Fitting a nanobody to a FeoA-like domain

How does a binder cover a surface where oily side chains, exposed backbone and charges of both signs lie close together? It has to shield the oily parts from water while finding partners for any polar groups it buries. Our target, the ferrous iron transporter FeoA-like domain-containing protein from a Planctomycetota bacterium, poses this problem to a 117-residue nanobody.

Target: MCTLATPARDLIVVGSPSGLRLNLNSVPVTSLPSIPPGGRGRLLSLGGERSFRRRLMELGLLPGTEFRLVRLVRVGGMVEVEVRGCHISLRKSEAEQIEVEAIAP

Starting nanobody: EVQLVESGGGLVQTGGSLRLSCTASGSISRFYLMGWYRQVPGTQYELVAGIISDGSTRYEDSVKGRFTISRDNAKNTLYLQMNSLKPEDTGMYYCAGTDLSDGEKSWGQGTQVTVSS

Computed backbone of the complex, before any changes:
């Protein structure tokens, strides 16, 4: 089952500092939307509230999970990733809280 | 919930050294990523150094060769050895860990590092 729907909800981000930004010159850890389209990454932290993290885990997005960034949809602010052959769409605001590292193809 | 308590911050002159410690109220082997973050202007946080559950390390490029992260699982403690400190290293340093099983991120309260010229 590859198409799990993420409910359209207003997710309030609490508990993390506002926005995790990375110095792109040297840091291997970045936010999910910073992976270029077609690039691969590995999830390091999920961010957000417990309900958001639970839904990510139900979609197969766990600490250590490898993924491929499929595309960034600028209109509507969506990020599409592929995990184990399934495409998952996240709001960009939600995805910005997810820490990842780029990995080689 | 695991509590993290940092110590070892302080005032030091350029070229000096500090060792930060982060003691957890429970086993640190529960974390997938455990590391040190520092706050930069604009309420942003940068990962300075991190350790993955498999023992591999990550470093911000500006600290490579000067900072060393390590852990002692028996003492549930994470360390950051900071050598050759520069004024640019000044900031509030936070210990944080991401739980392996549920993705929950735990944060310490921070310790101030101030490097004077």
């Amino acid at each position: 089952m590859c198409t799990l729907a993420t409910p359209a909800r207003d997710l309030i981000v609490v508990g993390s500092p506002s926005g995790l930004r990375l110095n792109l010159n040297s840091v291997p850890v970045t936010s999910l939307p910073s992976i270029p389209p077609g690039g691969r990454g590995r999830l390091l932290s999920l961010g957000g509230e417990r309900s958001f993290r639970r839904r990510l885990m139900e979609l197969g997005l766990l600490p250590g999970t490898e993924f491929r960034l499929v595309r960034l949809v600028r209109v509507g602010g969506m990020v599409e990733v592929e995990v184990r052959g399934c495409h998952i769409s996240l709001r960009k605001s939600e995805a910005e809280q997810i820490e990842v590292e780029a990995i080689a193809p | 919930e695991v509590q993290l308590v940092e110590s070892g911050g302080g005032l030091v002159q350029t070229g000096g050294s500090l060792r930060l410690s982060c003691t957890a109220s429970g086993s640190i082997s529960r974390f997938y990523l455990m590391g040190w973050y520092r706050q930069v202007p604009g309420t942003q946080y940068e990962l300075v150094a991190g350790i993955i559950s498999d023992g591999s390390t990550r470093y911000e490029d500006s600290v490579k060769g000067r900072f060393t992260i390590s852990r002692d699982n028996a003492k549930n403690t994470l360390y950051l050895q900071m050598n050759s400190l520069k004024p640019e290293d000044t900031g509030m340093y936070y210990c944080a860990g991401t739980d392996l099983s549920d993705g929950e991120k735990s944060w310490g309260q921070g310790t101030q590092v101030t490097v004077s010229s």

Nothing here is measured in a lab: every structure and outcome is computed. Numbering runs sequentially along each chain and follows no antibody scheme.

We begin with the binder's Ile52, in CDR2, which grazes target Leu44, and Gly103, in CDR3, which grazes target Leu46, Arg53 and Pro63. If you try I52F and G103S, what outcome for binding do you anticipate?

Prediction: A large decline. The variant cannot be placed on the target with confidence. Both replacements add bulk, so crowding is plausible, though we cannot say where. We keep the starting design.

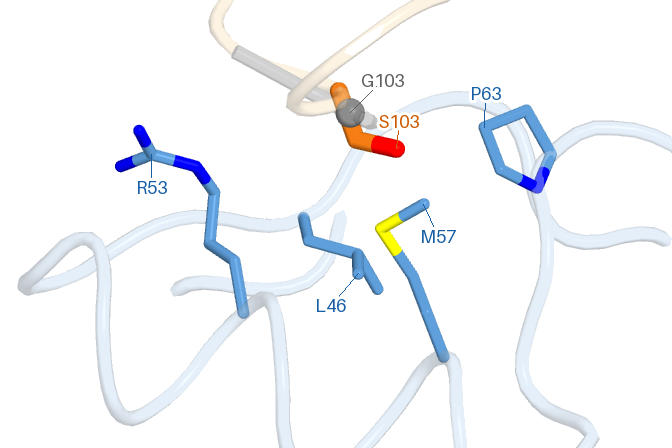
G103S, with the old residue in gray, the new side chain in orange, and target Leu46, Arg53, Met57 and Pro63 in blue. Only one of the repeated predictions is pictured each time, with dashes for its possible hydrogen bonds; the text follows the consensus of the predictions, so the two can differ.

The binder's Leu33, in CDR1, rests against target Leu44. In CDR3, Asp99 brushes target Pro63 and Glu104 lies against target Arg53. Will L33Y, D99Q and E104L let the binder engage more strongly?

Prediction: No, far less strongly. No reliable arrangement emerges. Removing an acid beside a positive arginine could be costly, as could fitting a tyrosine into a leucine's space.

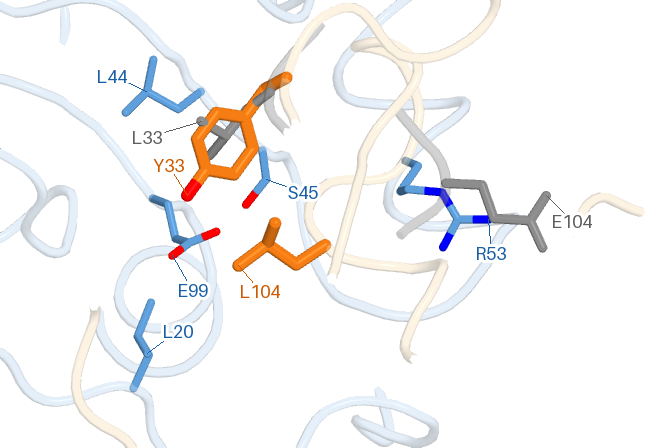
L33Y and E104L near target Leu44, Ser45, Arg53 and Glu99.

Thr98, also in CDR3, sits against target Ser45. Suppose the best design so far acquires T98S, along with E104G opposite target Arg53. Which way does binding move?

Prediction: Sharply downward, most likely. The binder's position becomes uncertain. Both mutations trim side chains that touch the target, and glycine may also loosen the loop.

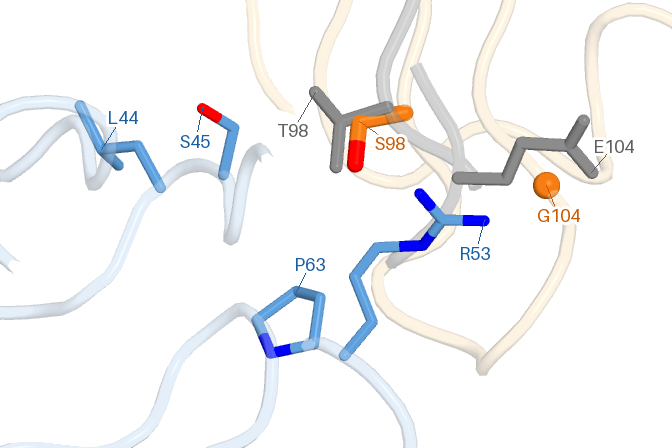
T98S and E104G with target Leu44, Ser45, Arg53 and Pro63.

In CDR1, Tyr32 covers target Leu44, Pro63 and Gly64, while its neighbor Leu33 shares that same leucine. Is a variant with Y32D and L33Q an improvement on the best design so far?

Prediction: No, a long step backward. There is no trustworthy complex to inspect, but polar side chains probably lose water here and get little back from an oily patch.

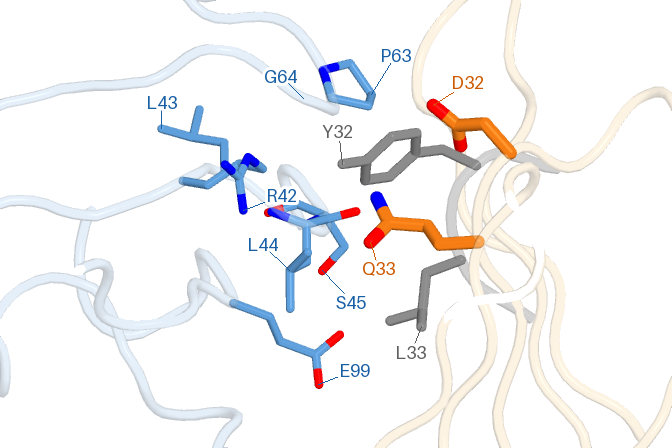
Y32D and L33Q beside target Leu44, Pro63 and Gly64.

Now take Y32H, over the same patch, with S101N, at a CDR3 serine that only skims target Met57. What do you expect for binding?

Prediction: A decline. Placement is again doubtful. Histidine keeps a ring but may be too polar for this patch, although the asparagine could share the blame.

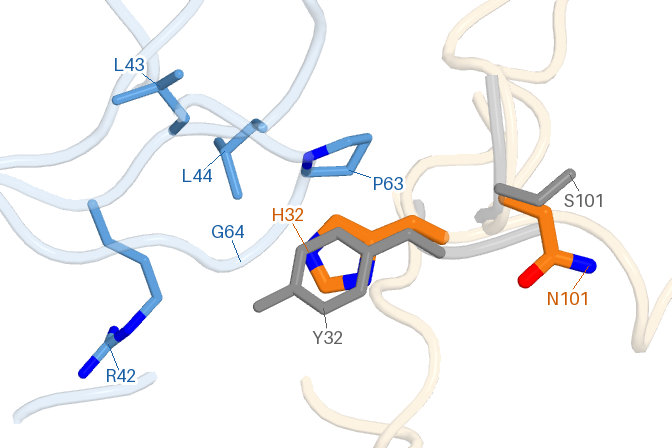
Y32H and S101N, shown with target Leu44, Pro63 and Gly64.

The binder's Ile52 grazes target Leu44, Thr57 in CDR2 has no steady partner, and Leu100 in CDR3 just reaches target Pro63. Will I52L, T57P and L100I make the binder hold more strongly?

Prediction: Yes, more strongly. The binder shifts, with Leu52 lightly touching target Leu44 and Glu101, Pro57 target Asn25, and Ile100 target Pro63. Such faint contacts do not explain the gain, though proline may stiffen CDR2 in a useful shape. All three mutations carry forward.

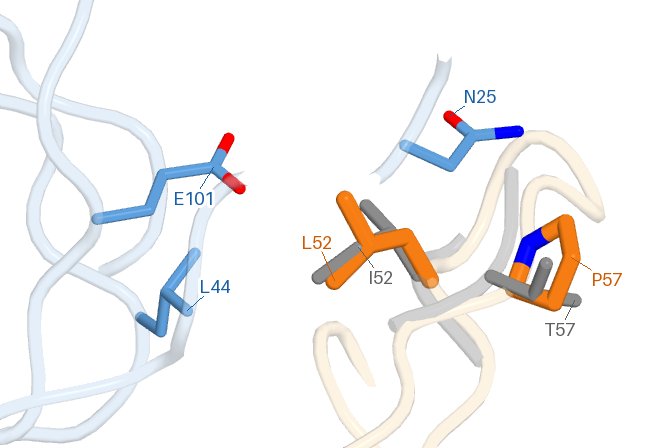
I52L and T57P near target Asn25, Leu44 and Glu101.

Arg58, in CDR2, now leans on target Val29 and forms a salt bridge with target Glu101, close to the like charge of target Arg42. The binder's Leu33 skims target Leu44 and Glu99, and its Ile100 skims target Pro63. With L33M, R58S and I100L, in which direction does binding go?

Prediction: Steeply downward, most likely. No dependable complex appears. Leaving target Glu101 without its positive partner is a possible cause, but this round does not isolate it.

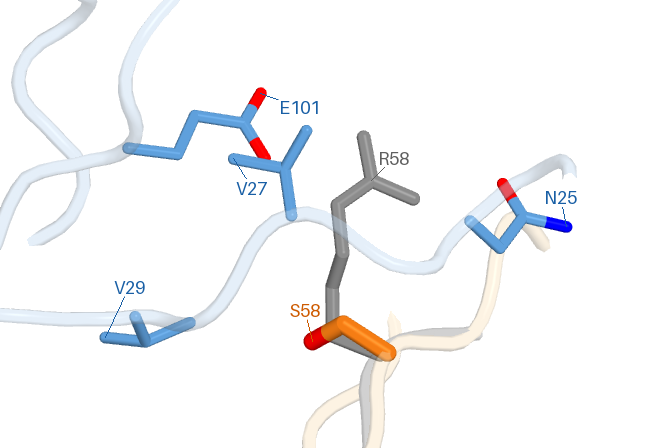
R58S with target Asn25, Val27, Val29 and Glu101.

Arg30, in CDR1, makes no lasting contact. In CDR3, Glu104 meets target Arg53, and Lys105 forms a salt bridge with target Glu99. Would you call R30S, E104L and K105R an improvement?

Prediction: No, a large step backward. The binder finds no convincing position. Since K105R preserves its charge, suspicion falls on losing the acid at 104, though arginine's different shape could matter too.

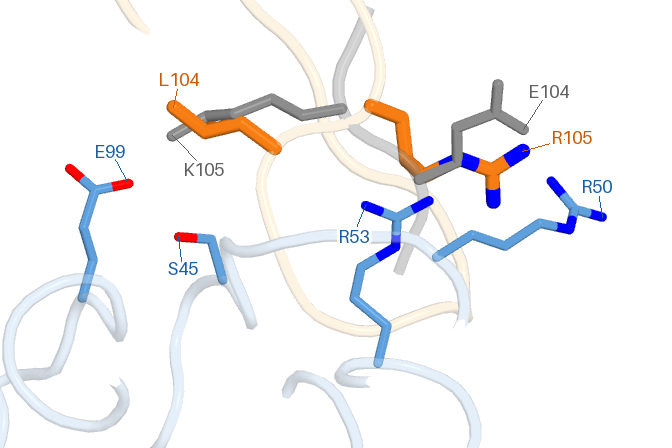
K105R and E104L near target Ser45, Arg50, Arg53 and Glu99.

The binder's Tyr32 still covers target Leu44, Pro63 and Gly64. In CDR2, Ser56 has no steady contact, while Arg58 meets target Val29 and Glu101. If you try Y32I, S56R and R58S, what do you anticipate?

Prediction: A large improvement. The binder repositions, and Ile32 packs against target Leu44 and Pro63. Arg56 takes over the salt bridge to target Glu101 and lies along target Val27, though target Arg42 is close by. Ser58 touches target Val27 and Val29 and hydrogen-bonds to the backbone of the former.

The binder's neighboring residues join in: Leu52 packs against target Val27, Pro57 makes a backbone-to-backbone hydrogen bond with it, and Tyr59 gains a backbone hydrogen bond to target Ser26. Notice that R58S has now appeared in both a loss and a gain. Perhaps a small residue at 58 lets CDR2 settle closer, provided another arginine supplies the charge. All three mutations stay.

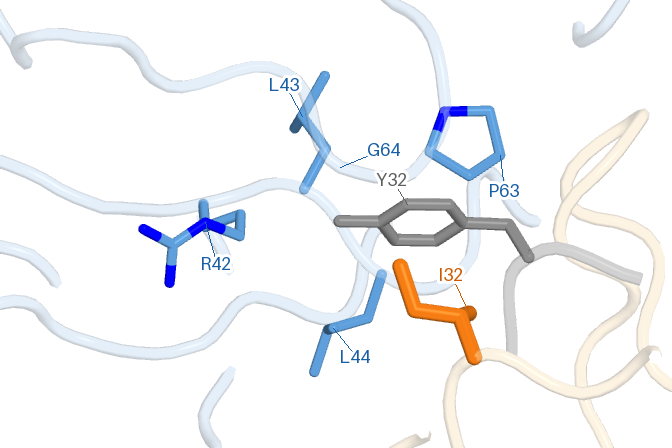
Y32I beside target Leu44, Pro63 and Gly64.

With the binder's Leu52 against target Val27 and Leu44, and its Thr98 against target Ser45, will L52Q and T98F let it engage more strongly?

Prediction: No, much less strongly. Its placement is no longer reliable. Glutamine puts a polar amide between oily side chains, and phenylalanine may be too large for the threonine's space.

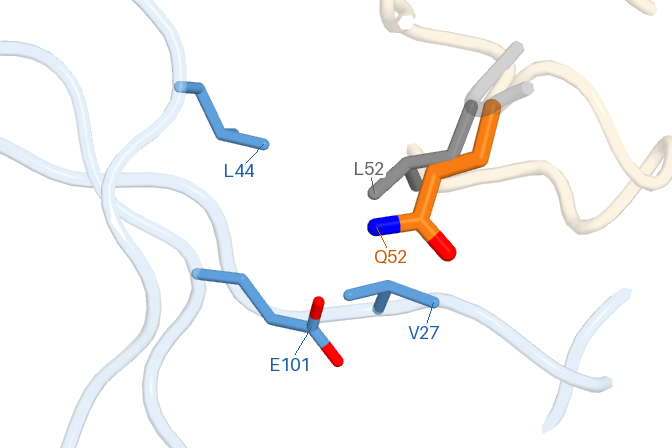
L52Q with target Val27, Leu44 and Glu101.

The binder's Tyr59 has its backbone hydrogen bond to target Ser26, Gly103 now pairs backbones with target Leu46, and Glu104 forms a salt bridge with target Arg53. If the best design so far acquires Y59H, G103M and E104W, where does binding head?

Prediction: Far downward, most likely. No clear binding position emerges. Tryptophan cannot keep the salt bridge, and methionine may push the two backbones apart.

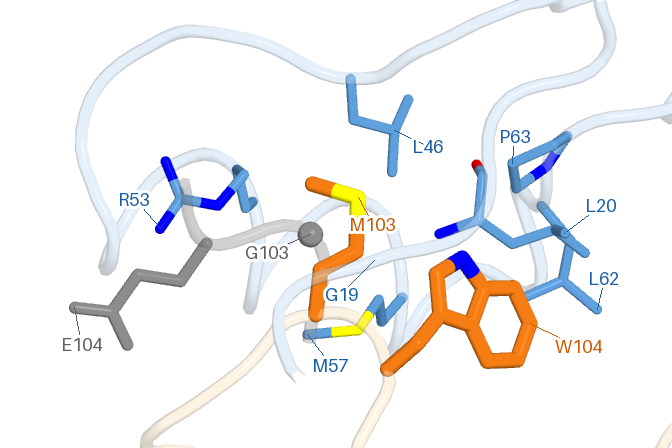
G103M and E104W near target Leu46, Arg53, Met57 and Pro63.

Consider the binder's Tyr59 again, bonded to target Ser26, along with Asp99, at the edge of target Pro63. Is the variant with Y59I and D99F an improvement on the best design so far?

Prediction: Yes, an improvement. Ile59 keeps the backbone hydrogen bond, and Phe99 still only brushes target Pro63. As the binder shifts, Gly103 gains a backbone hydrogen bond to target Ser45, while Ser58 loses its packing against target Val27. The benefit may be indirect, through a better-seated CDR3. Both mutations carry forward.

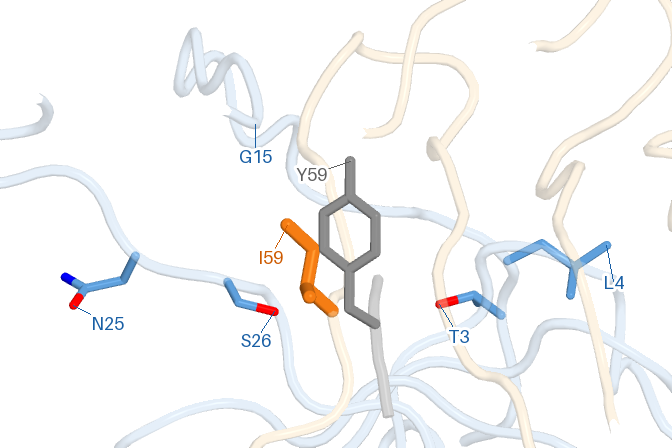
Y59I with target Gly15, Asn25 and Ser26.

Three binder residues make only glancing contacts: Leu33 with target Val29, Leu44 and Glu99, Ile100 with target Pro63, and Ser101 with target Met57. What outcome do you expect from L33F, I100L and S101N?

Prediction: A decline. Phe33 packs against target Val29 and Leu44, while Leu100 and Asn101 keep the same faint contacts. The added packing does not explain a loss, but the binder also shifts, possibly to a poorer overall fit.

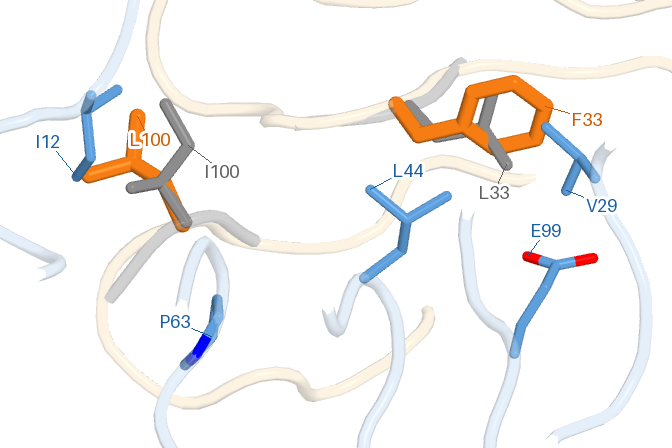
L33F and I100L near target Val29, Leu44, Pro63 and Glu99.

In CDR2, Asp54 skims target Arg9 and Ile12, and Pro57 rests on target Val13 while pairing backbones with target Val27. In CDR3, Gly103 hydrogen-bonds to target Ser45 and Leu46. Will D54F, P57S and G103A let the binder grip more strongly?

Prediction: No, far less strongly. The modelled complex is too uncertain to read. Serine gives up proline's rigidity, and even a methyl group at 103 may obstruct a close backbone approach.

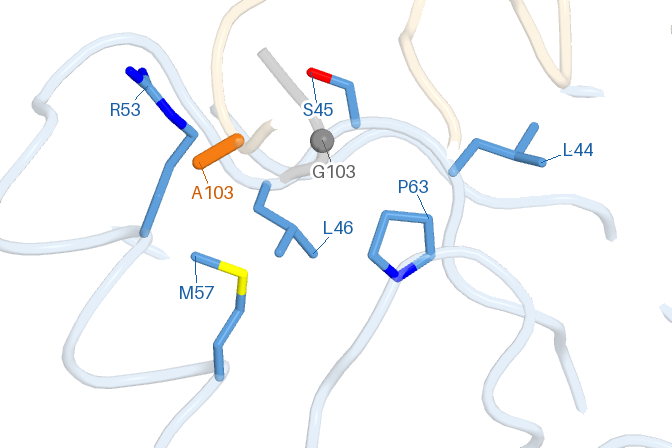
G103A beside target Ser45, Leu46 and Arg53.

The binder's Ser58 hydrogen-bonds to the backbone of target Val27, and its Gly103 to target Ser45 and Leu46. Imagine both become asparagine, through S58N and G103N. Which way does binding move?

Prediction: A long way downward, most likely. The binder cannot be positioned with any assurance. Asparagine can form hydrogen bonds, but it may need more room than either site offers.

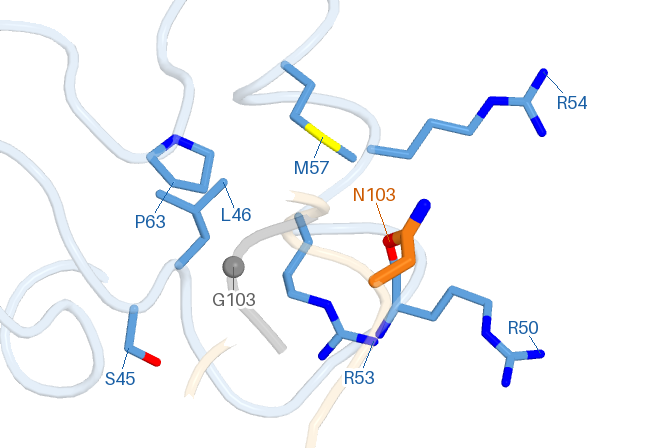
G103N with target Ser45, Leu46, Arg53 and Met57.

The binder's Pro57 meets target Val13 and Val27, Ser58 bonds to the backbone of that Val27, and Asp102 in CDR3 lies against target Met57. Do P57F, S58Y and D102Y improve on the best design so far?

Prediction: No, they are a large step backward. Phe57 keeps the backbone bond but trades target Val13 for Asn23 and Ser26. Tyr58 lies across target Val27, Pro28 and Val29 without the serine's hydrogen bond, and Tyr102 stays on target Met57. The new aromatic packing apparently fails to repay what is lost.

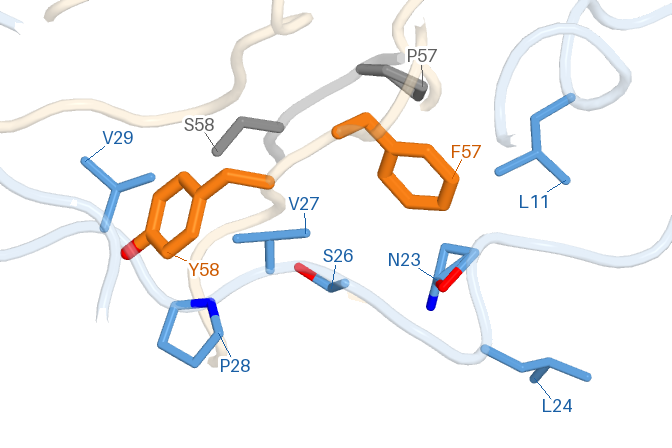
P57F and S58Y near target Asn23, Ser26, Val27, Pro28 and Val29.

The best design overall comes from the twelfth round and carries Y32I, I52L, S56R, T57P, R58S, Y59I, D99F and L100I. Its interface is modelled with confidence, and it is predicted to bind far better than the starting nanobody.

Final nanobody: EVQLVESGGGLVQTGGSLRLSCTASGSISRFILMGWYRQVPGTQYELVAGILSDGRPSIEDSVKGRFTISRDNAKNTLYLQMNSLKPEDTGMYYCAGTFISDGEKSWGQGTQVTVSS

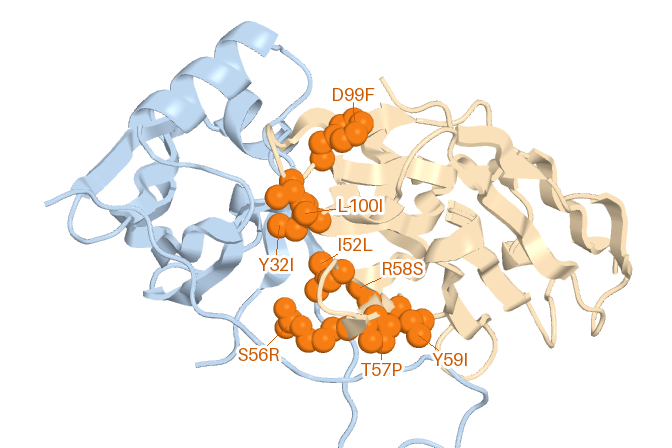
The whole final complex, with the target in pale blue, the binder in pale orange, and side chains that differ from the start as orange spheres.

So what does this target want? Because the mutations come in groups, our reading of any one position is an inference. The predictions favor aliphatic side chains over the oily patches: binder Ile32 on target Leu44 and Pro63, Leu52 on target Val27 and Leu44, and framework Leu47 on target Val29. They favor close backbone contact, with a rigid Pro57, a small Ser58 and Ile59 along target Ser26 and Val27, and a compact Thr98 and bare Gly103 by target Ser45 and Leu46.

They also favor partners for the charges: binder Arg56 for target Glu101, Glu104 for target Arg53, and Lys105, helped by a hydrogen bond from framework Tyr37, for target Glu99. They disfavor combinations that put polar residues at binder positions 32 or 52, replace Leu33, Gly103 or Glu104, load 57 and 58 with aromatic rings, or leave target Glu101 without a positive partner.